Target, a DUF4268 domain-containing protein: MDGLDDRLDSRQRAALDAIAESLRRDRMYSYLTLDQENRWIVACDAEEGHIDVRIGADGFDLDAWATSPGLFWDEEDERHRIAKERLARISLPAIARGFLLPNQEIWWDESDHGVGARVRHQLPFSTQEQLSQFALTYLAELNDLIAFVETKLVE

Starting minibinder: MEKYADFERKLRYGRSAKLEPLLALLHRVVAGNYDRAEAFEELSETYSELMKTADAKMKRKIKALRFAIKRELNQ

Backbone model:
């Protein structure tokens, strides 16, 4: 019992700390936290987006997501901006159709006023020392997907 | 070609001359006129060069093109 919840044993703690260390890079900030199902995970925040890593039965479950806020913030007329956001929200499913892989999701993020995207991957335990490389690759793909969808949403 | 017609029209709105190398690559990849390893190298080099001087709106277009090209290369 090491200073987190008593339900986190020292072997689990050591495994999660190793994952967090492998994700530690310049401008990537990793920490231990609980997910929505009260399971201990490693969360990692970067400029490119966010990553959650869980220890699964056969490897790591990696959940990456990003948002691109303020798609229409350069619109000075508030009524025009609101109308563009409403049309974007309505149009997003049709625009994304045919371009999403089965492990990808896309949404209109109401709090960020922009497009969000998520991808889920399973990685073998043997990839632990390369987790930051995989994470950045997935985040780059998500940001490209968002940019593609944003291009189709705007004029 | 027709898959990306609307996308290309939107990319060309405003100043778009810098995007022509990536648009040409997309057209070659869609047409099947490419070597996969060479196309990935060309994409990586062209993307890096364009991103050095791109403003925010241009960066979005460059990323959008990289998405489309990679999706076609990975078919």
């Amino acid at each position: 019992m090491d200073g987190l919840d008593d339900r986190l044993d020292s072997r689990q703690r050591a495994a999660l700390d190793a994952i967090a260390e492998s994700l530690r890079r310049d401008r990537m900030y990793s920490y231990l936290t609980l997910d929505q199902e009260n399971r201990w995970i490693v969360a990692c925040d970067a400029e490119e987006g966010h990553i959650d890593v869980r220890i699964g039965a056969d490897g790591f479950d990696l959940d990456a997501w990003a948002t691109s806020p303020g798609l229409f913030w350069d619109e000075e007329d508030e009524r025009h901006r609101i109308a563009k956001e409403r049309l974007a929200r309505i149009s997003l499913p049709a625009i994304a159709r045919g371009f999403l892989l089965p492990n990808q999701e896309i949404w209109w993020d109401e709090s960020d006023h922009g497009v969000g995207a998520r991808v889920r991957h399973q990685l073998p335990f043997s990839t632990q020392e390369q987790l930051s490389q995989f994470a950045l690759t997935y985040l780059a793909e998500l940001n490209d997907l968002i940019a593609f969808v944003e291009t189709k949403l705007v004029e | 070609m027709e898959k990306y017609a609307d996308f290309e029209r939107k990319l060309r709105y405003g100043r778009s001359a810098k995007l022509e190398p990536l648009l040409a690559l997309l057209h070659r990849v869609v047409a099947g006129n490419y070597d996969r390893a060479e196309a990935f190298e060309e994409l990586s080099e062209t993307y890096s060069e364009l991103m050095k001087t791109a403003d925010a709106k241009m960066k979005r277009k460059i990323k959008a093109l990289r998405f489309a090209i990679k999706r076609e290369l990975n078919q």

Every structure and every effect on binding described here was predicted by computation, not measured.

## Mutant 1: K10Q

In the starting design, Lys10 on the binder's first helix lay against the target's Thr151, Lys152 and Glu155 and hydrogen-bonded to the Lys152 backbone. The edit K10Q was predicted to be deleterious, and the starting design remained the incumbent. The mutant could not be placed reliably on the target. Glutamine is shorter than lysine and has less hydrocarbon in its stem, so it may have covered this patch less well.

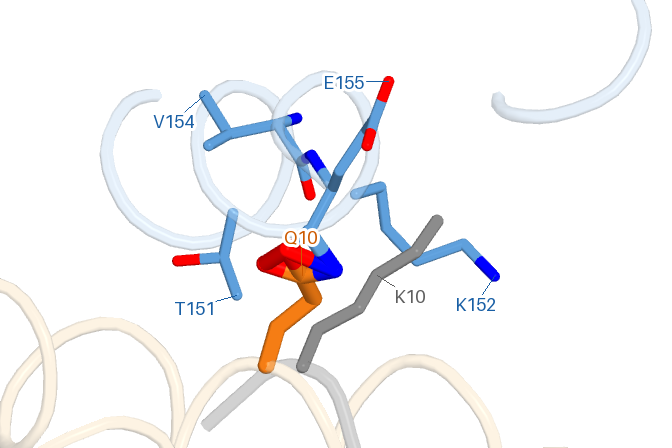
K10Q beside target Thr151, Lys152, Val154 and Glu155, with the old side chain in gray, the new one in orange and target residues in blue. Here and below, any dashes link polar atoms that lie close in one sampled model; the description keeps to bonds found in a majority of the models.

## Mutant 2: K10Y

K10Y put an aromatic ring in place of the same lysine, the neighbor of target Thr151, Lys152 and Glu155. The predicted effect was neutral, and the edit was not kept. Tyr10 rested on the target's Thr151, Val154 and Glu155 without the backbone hydrogen bond. Among other shifts, binder Phe67 reached target Gln104, binder Leu11 left target Thr151, and binder Asp6 came near the like-charged target Glu155. Gains and losses may have canceled.

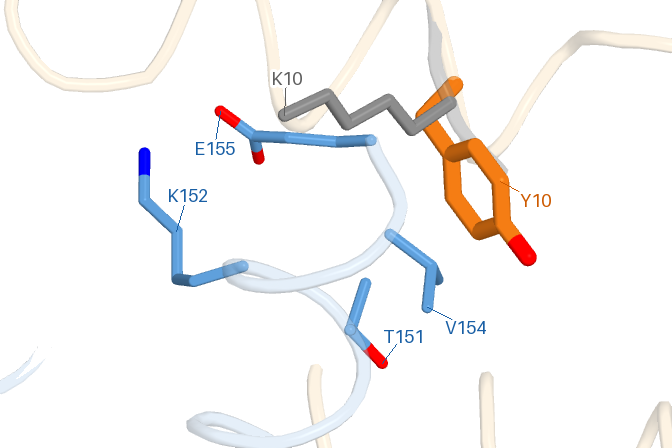
K10Y with target Thr151, Lys152, Val154 and Glu155.

## Mutant 3: R66Q

Arg66, on the binder's fourth helix, formed a salt bridge with target Asp144. With the edit R66Q, predicted affinity fell sharply, so the arginine stayed. No dependable model of the complex emerged. Glutamine can donate hydrogen bonds but lacks arginine's charge and reach, which suggested that the ion pair mattered.

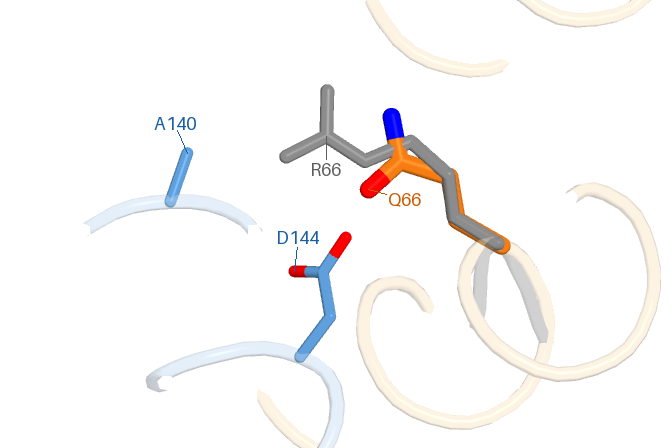
R66Q overlaid on the incumbent's pose, with target Ala140 and Asp144.

## Mutant 4: F67S

F67S replaced a ring on the binder's fourth helix that sat among the target's Phe99, Asp144, Leu145 and Phe148. The mutant was predicted to bind far worse and was dropped. Its position on the target was uncertain, but a small, polar serine would probably have left this largely hydrophobic site unfilled.

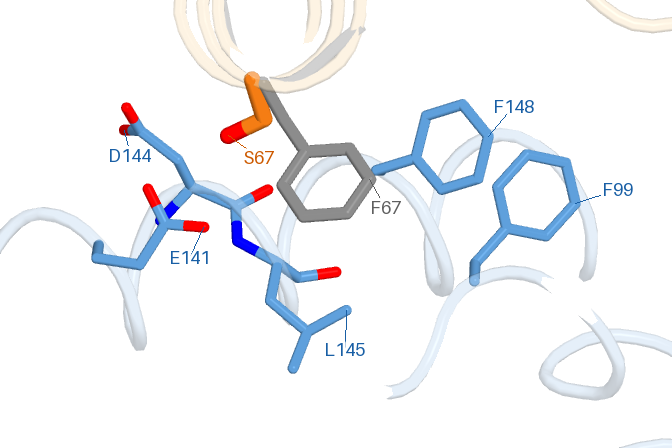
F67S overlaid on the incumbent's pose, with target Phe99, Glu141, Asp144, Leu145 and Phe148.

## Mutant 5: Y4V

Tyr4, in the loop ahead of the binder's first helix, leaned on the target's Phe99 and Phe148. Y4V had a strongly negative predicted effect and was not carried forward. The modeling gave no convincing bound arrangement. Valine is hydrophobic, but its short, branched side chain presumably could not span two aromatic partners as the tyrosine ring had.

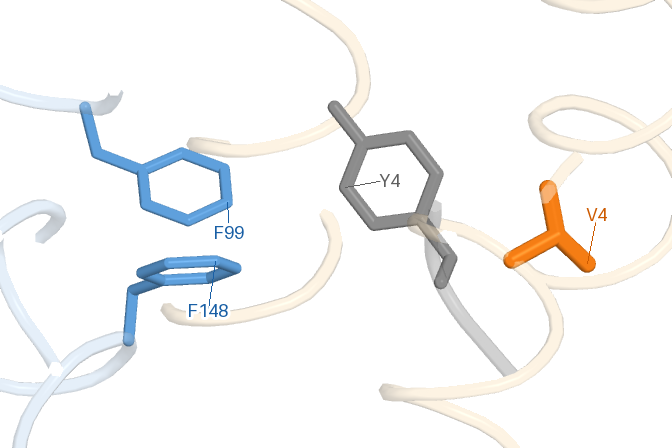
Y4V superimposed on the incumbent's pose, with target Phe99 and Phe148.

## Mutant 6: R66E

R66E reversed the charge of the binder arginine that paired with target Asp144. It was predicted to be highly deleterious, and the incumbent stood. The new contacts could not be assigned, although a glutamate here would likely repel the aspartate. Together with R66Q, the result pointed to a need for positive charge at this position.

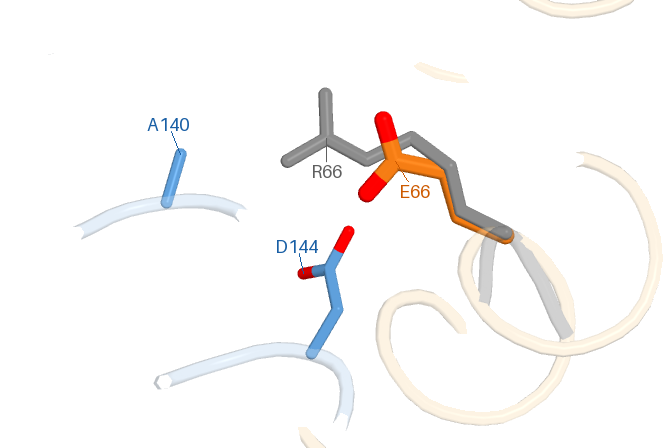
R66E superimposed on the incumbent's pose, with target Ala140 and Asp144.

## Mutant 7: K10M

K10M exchanged the binder lysine lying along target Thr151, Lys152 and Glu155 for an uncharged chain of similar shape. Predicted affinity stayed about level, and Lys10 was retained. Met10 touched only target Glu155, and binder Leu11 lost its contact with target Thr151. Since methionine and tyrosine were tolerated and glutamine was not, nonpolar bulk seemed to count for more here than charge.

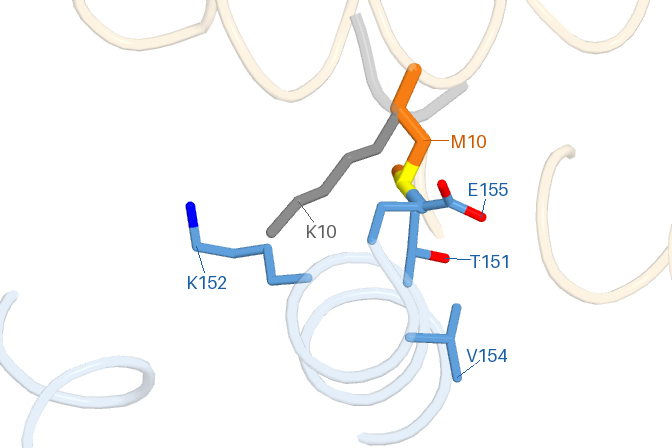
K10M with target Thr151, Lys152, Val154 and Glu155.

## Mutant 8: K3Y

Near the binder's N-terminus, Lys3 rested against target Phe99. The K3Y mutant was predicted to bind much worse than the incumbent and was set aside. It had no well-defined placement on the target. A tyrosine could in principle pack against a phenylalanine, so the contacts did not explain the loss.

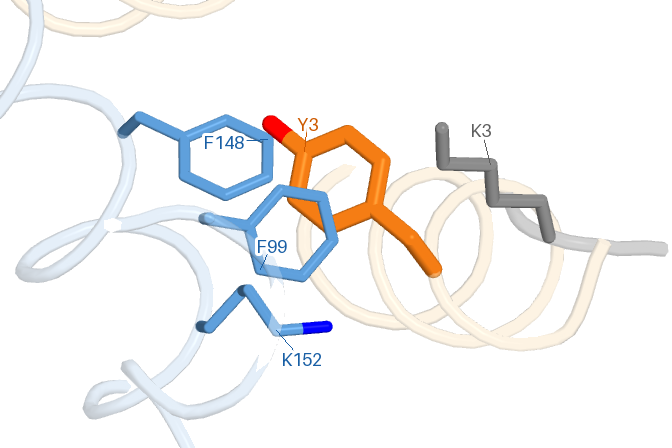
K3Y overlaid on the incumbent's pose, with target Phe99, Phe148 and Lys152.

## Mutant 9: K57R

K57R swapped one basic residue for another on the binder's fourth helix, where Lys57 made a salt bridge to target Asp74. The predicted effect was strongly negative, and the lysine stayed. No trustworthy complex was obtained. Arginine is bulkier but preserves the charge needed for that bridge, and the cause of so large a change remained unclear.

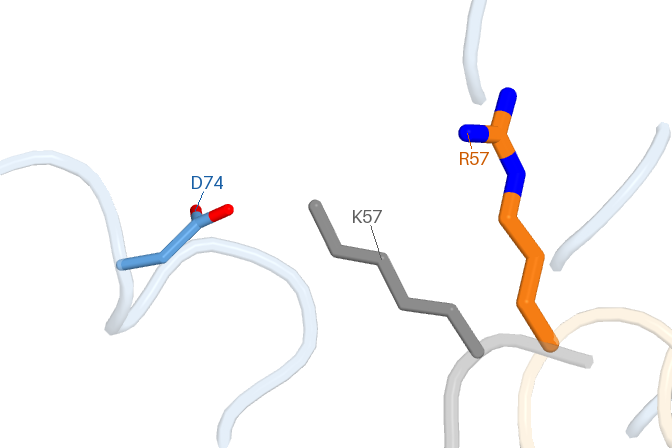
K57R with target Asp74.

## Mutant 10: Y13K

Tyr13, in the loop after the binder's first helix, only grazed target Glu155. With Y13K, predicted affinity rose markedly, and this mutant became the incumbent. Lys13 settled against Glu155. No salt bridge was modeled between them, but a flexible, positive side chain plausibly suited the acidic neighbor better than a ring did. The bridge from binder Lys57 to target Asp74 disappeared, suggesting that it was dispensable.

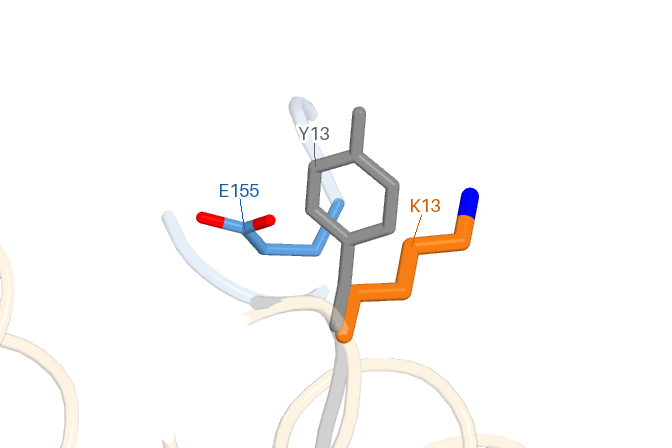
Y13K with target Glu155.

## Mutant 11: Y4R

On the incumbent carrying Lys13, Y4R replaced the binder tyrosine that contacted target Phe99 and Phe148. The edit was predicted to be severely deleterious and was discarded. The mutant's binding mode was unresolved. Arginine has the length that valine lacked, but its charged tip was probably a poor substitute for an aromatic ring beside two phenylalanines.

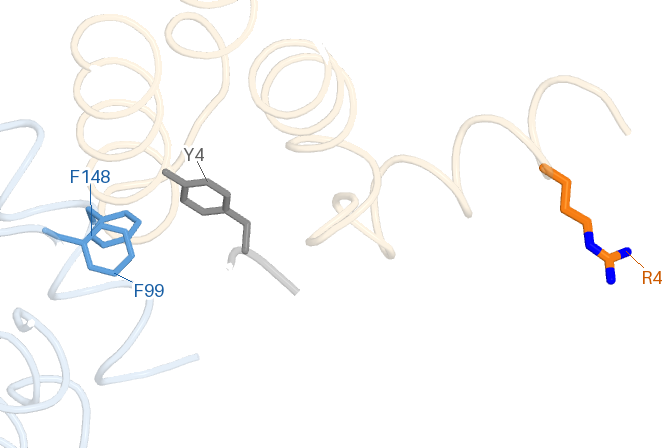
Y4R overlaid on the incumbent's pose, with target Phe99 and Phe148.

## Mutant 12: R60E

Arg60, on the binder's fourth helix, lay across the target's Ala147 and Glu150. Predicted affinity fell steeply with R60E, leaving the incumbent unchanged. The mutant could not be positioned with any certainty. A likely cause was the introduction of a carboxylate near Glu150, on a face of the target that was already acidic.

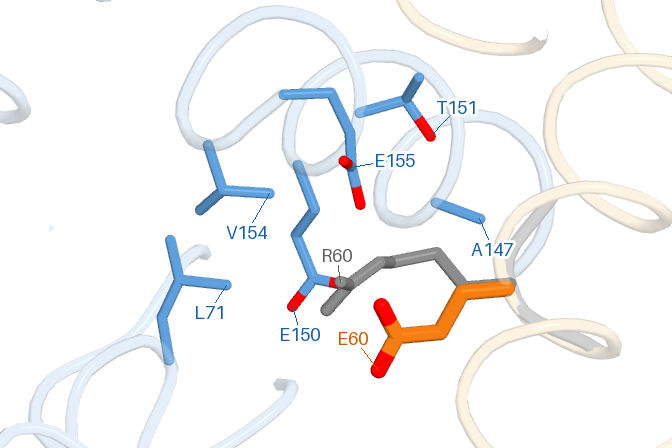
R60E superimposed on the incumbent's pose, with target residues including Ala147, Glu150, Thr151 and Glu155.

## Mutant 13: R66E with Lys13

R66E was made again, this time with Lys13 in the binder, and once more removed the salt-bridge partner of target Asp144. The mutant was predicted to bind far worse and was not kept. As before, there was no reliable bound structure. The gain at binder position 13 apparently could not offset turning an attraction into a likely repulsion.

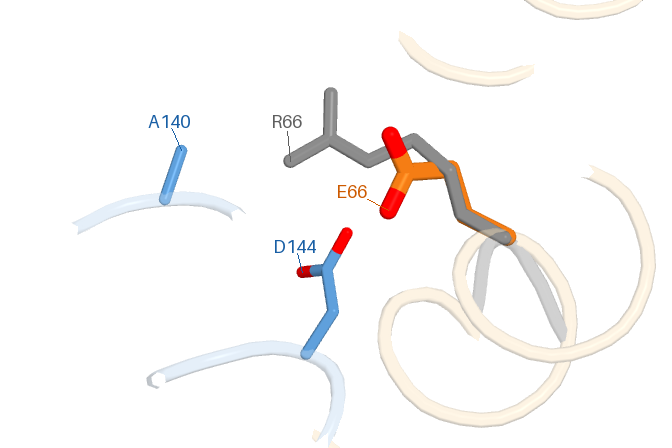
R66E overlaid on the incumbent's pose, with target Ala140 and Asp144.

## Mutant 14: R71F

Toward the end of the binder's fourth helix, Arg71 hydrogen-bonded to the backbone of target Phe99 and touched target Leu101. R71F was predicted to be strongly beneficial, and it joined Y13K in the incumbent. Phe71 packed directly against Phe99. Elsewhere, binder Ala68 met target Phe148, binder Lys10 gained a hydrogen bond to the backbone of target Val154 while losing its packing on Lys152, and binder Arg60 eased away from target Glu150. Extending the aromatic cluster around Phe99 was probably worth more than a hydrogen bond that had to compete with water.

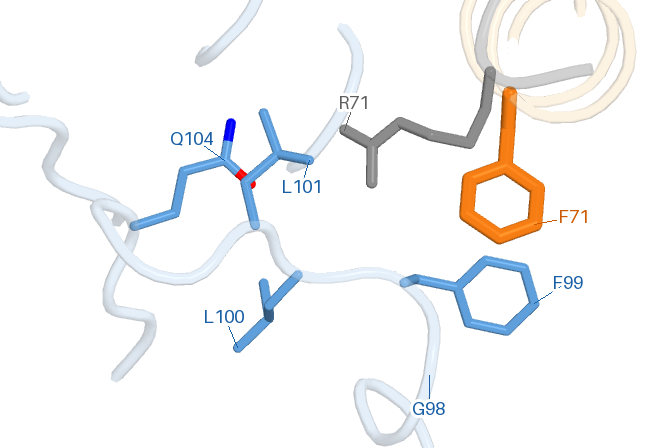
R71F with target Gly98, Phe99, Leu100, Leu101 and Gln104.

## Mutant 15: F67L

F67L put an aliphatic side chain where binder Phe67 met the target's Phe99, Asp144, Leu145 and Phe148. The predicted effect was large and negative, so Phe67 remained. No credible docked arrangement was found. With both leucine and serine faring badly, hydrophobicity alone appeared insufficient, and the site probably depended on the size and flat face of the ring.

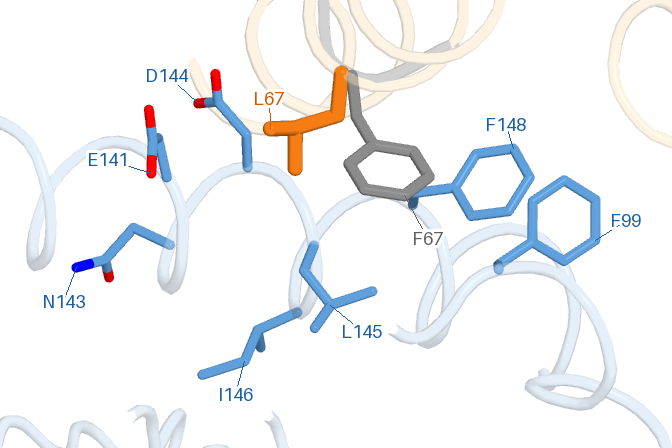
F67L overlaid on the incumbent's pose, with target residues including Phe99, Asp144, Leu145 and Phe148.

## Mutant 16: R15N

Arg15 sat in a binder loop and made no lasting contact with the target. The R15N mutant was predicted to bind better and became the incumbent, with Y13K and R71F still in place. Asn15 had no consistent partner on the target either, so the contacts did not account for the gain. Asparagine often suits turns, and an effect on the loop's shape was one possibility.

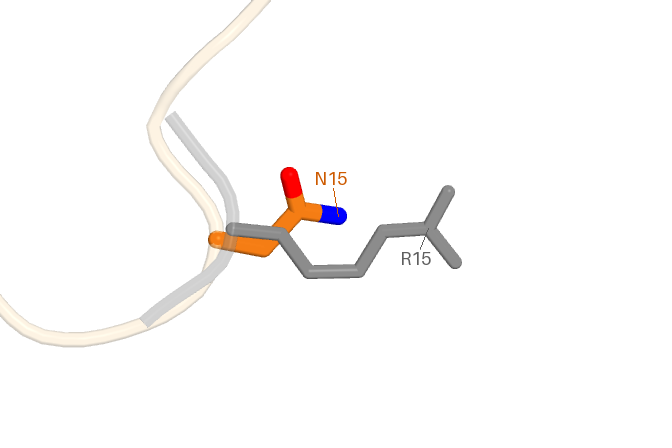
R15N, with no target residue near enough to be drawn.

## Mutant 17: Y4G

Y4G removed the whole side chain that the binder's N-terminal loop laid against target Phe99 and Phe148. Predicted affinity fell, and Tyr4 was kept. Gly4 had no stable hold on the target, and the adjacent binder Lys3 lost its contact with Phe99. As with valine and arginine, the missing ring was the likely cause. The penalty was milder than theirs, but the incumbent had changed in between, so this did not show glycine to be the better substitute.

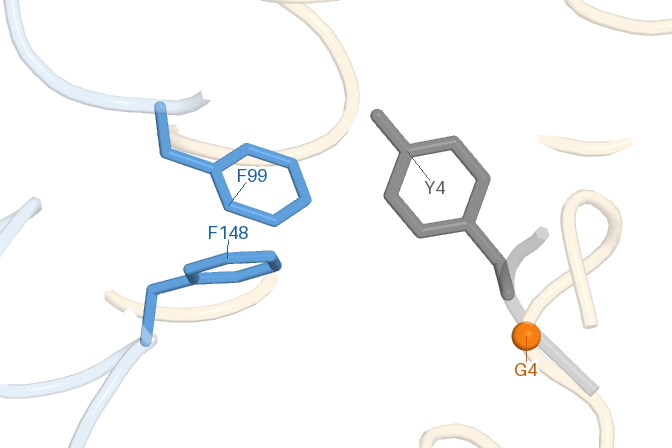
Y4G with target Phe99 and Phe148.

## Mutant 18: R60I

In this incumbent, binder Arg60 only brushed the target's Ala147 and Glu150. R60I was predicted to be neutral and was not adopted. Ile60 sat against Ala147, a small nonpolar contact that may have made up for whatever the arginine supplied. Read alongside R60E, this suggested that the position could do without a positive charge but did not tolerate a negative one.

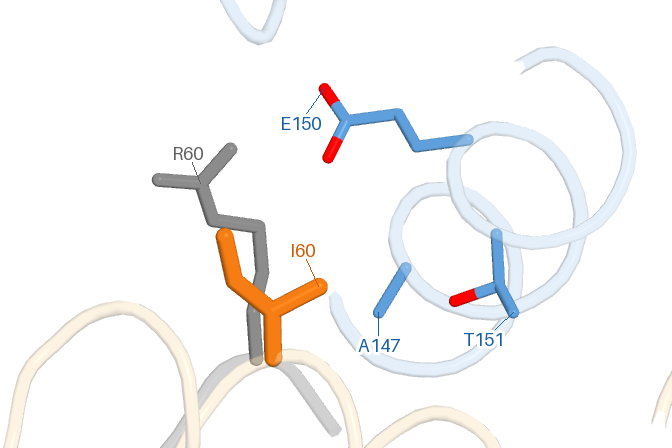
R60I with target Ala147, Glu150 and Thr151.

## Mutant 19: F71Y

F71Y added a hydroxyl to binder Phe71, whose ring lay on target Phe99. The mutant was predicted to bind about as well as the incumbent, which was retained. Tyr71 kept the Phe99 contact and hydrogen-bonded to the backbone of target Gly98, while binder Tyr4 slipped off Phe99. The ring seemed to be the important feature, with the new bond perhaps balanced by the lost packing.

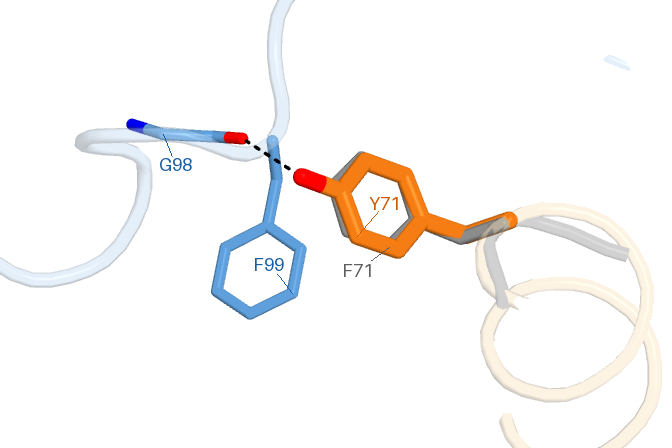
F71Y with target Gly98 and Phe99.

## Best design and target preferences

The best design was mutant 16, which carried Y13K, R15N and R71F and was predicted to bind far better than the starting design, with a confidently modeled interface.

Its sequence: MEKYADFERKLRKGNSAKLEPLLALLHRVVAGNYDRAEAFEELSETYSELMKTADAKMKRKIKALRFAIKFELNQ

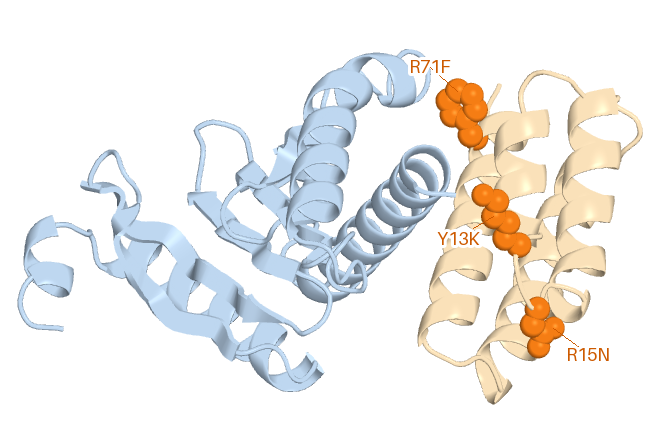
The final complex, with the target in pale blue, the binder in pale orange and the side chains that differ from the start as orange spheres.

The predictions favored a binder that covered the target's Phe99 and Phe148 with aromatic rings. Binder Tyr4 and Phe67 each touched both, and every replacement tried at either position lowered predicted affinity. At binder position 71, phenylalanine was preferred to arginine, and tyrosine served about equally. Binder Phe7, Leu11, Ala64 and Ala68 completed the modeled packing over target Ala147, Phe148 and Thr151, although none of them was varied.

Around that core, the predictions favored positive side chains facing the target's acids: binder Arg66 at Asp144 and binder Lys13 at Glu155. Binder position 10 accepted lysine, methionine or tyrosine, all with substantial nonpolar surface, and position 60 accepted arginine or isoleucine. The preferences for binder Lys3, Asn15 and Lys57 had no clear structural explanation. The predictions argued against small or non-aromatic residues at binder positions 4 and 67, glutamine at 10 or 66, and negative charge at 60 or 66.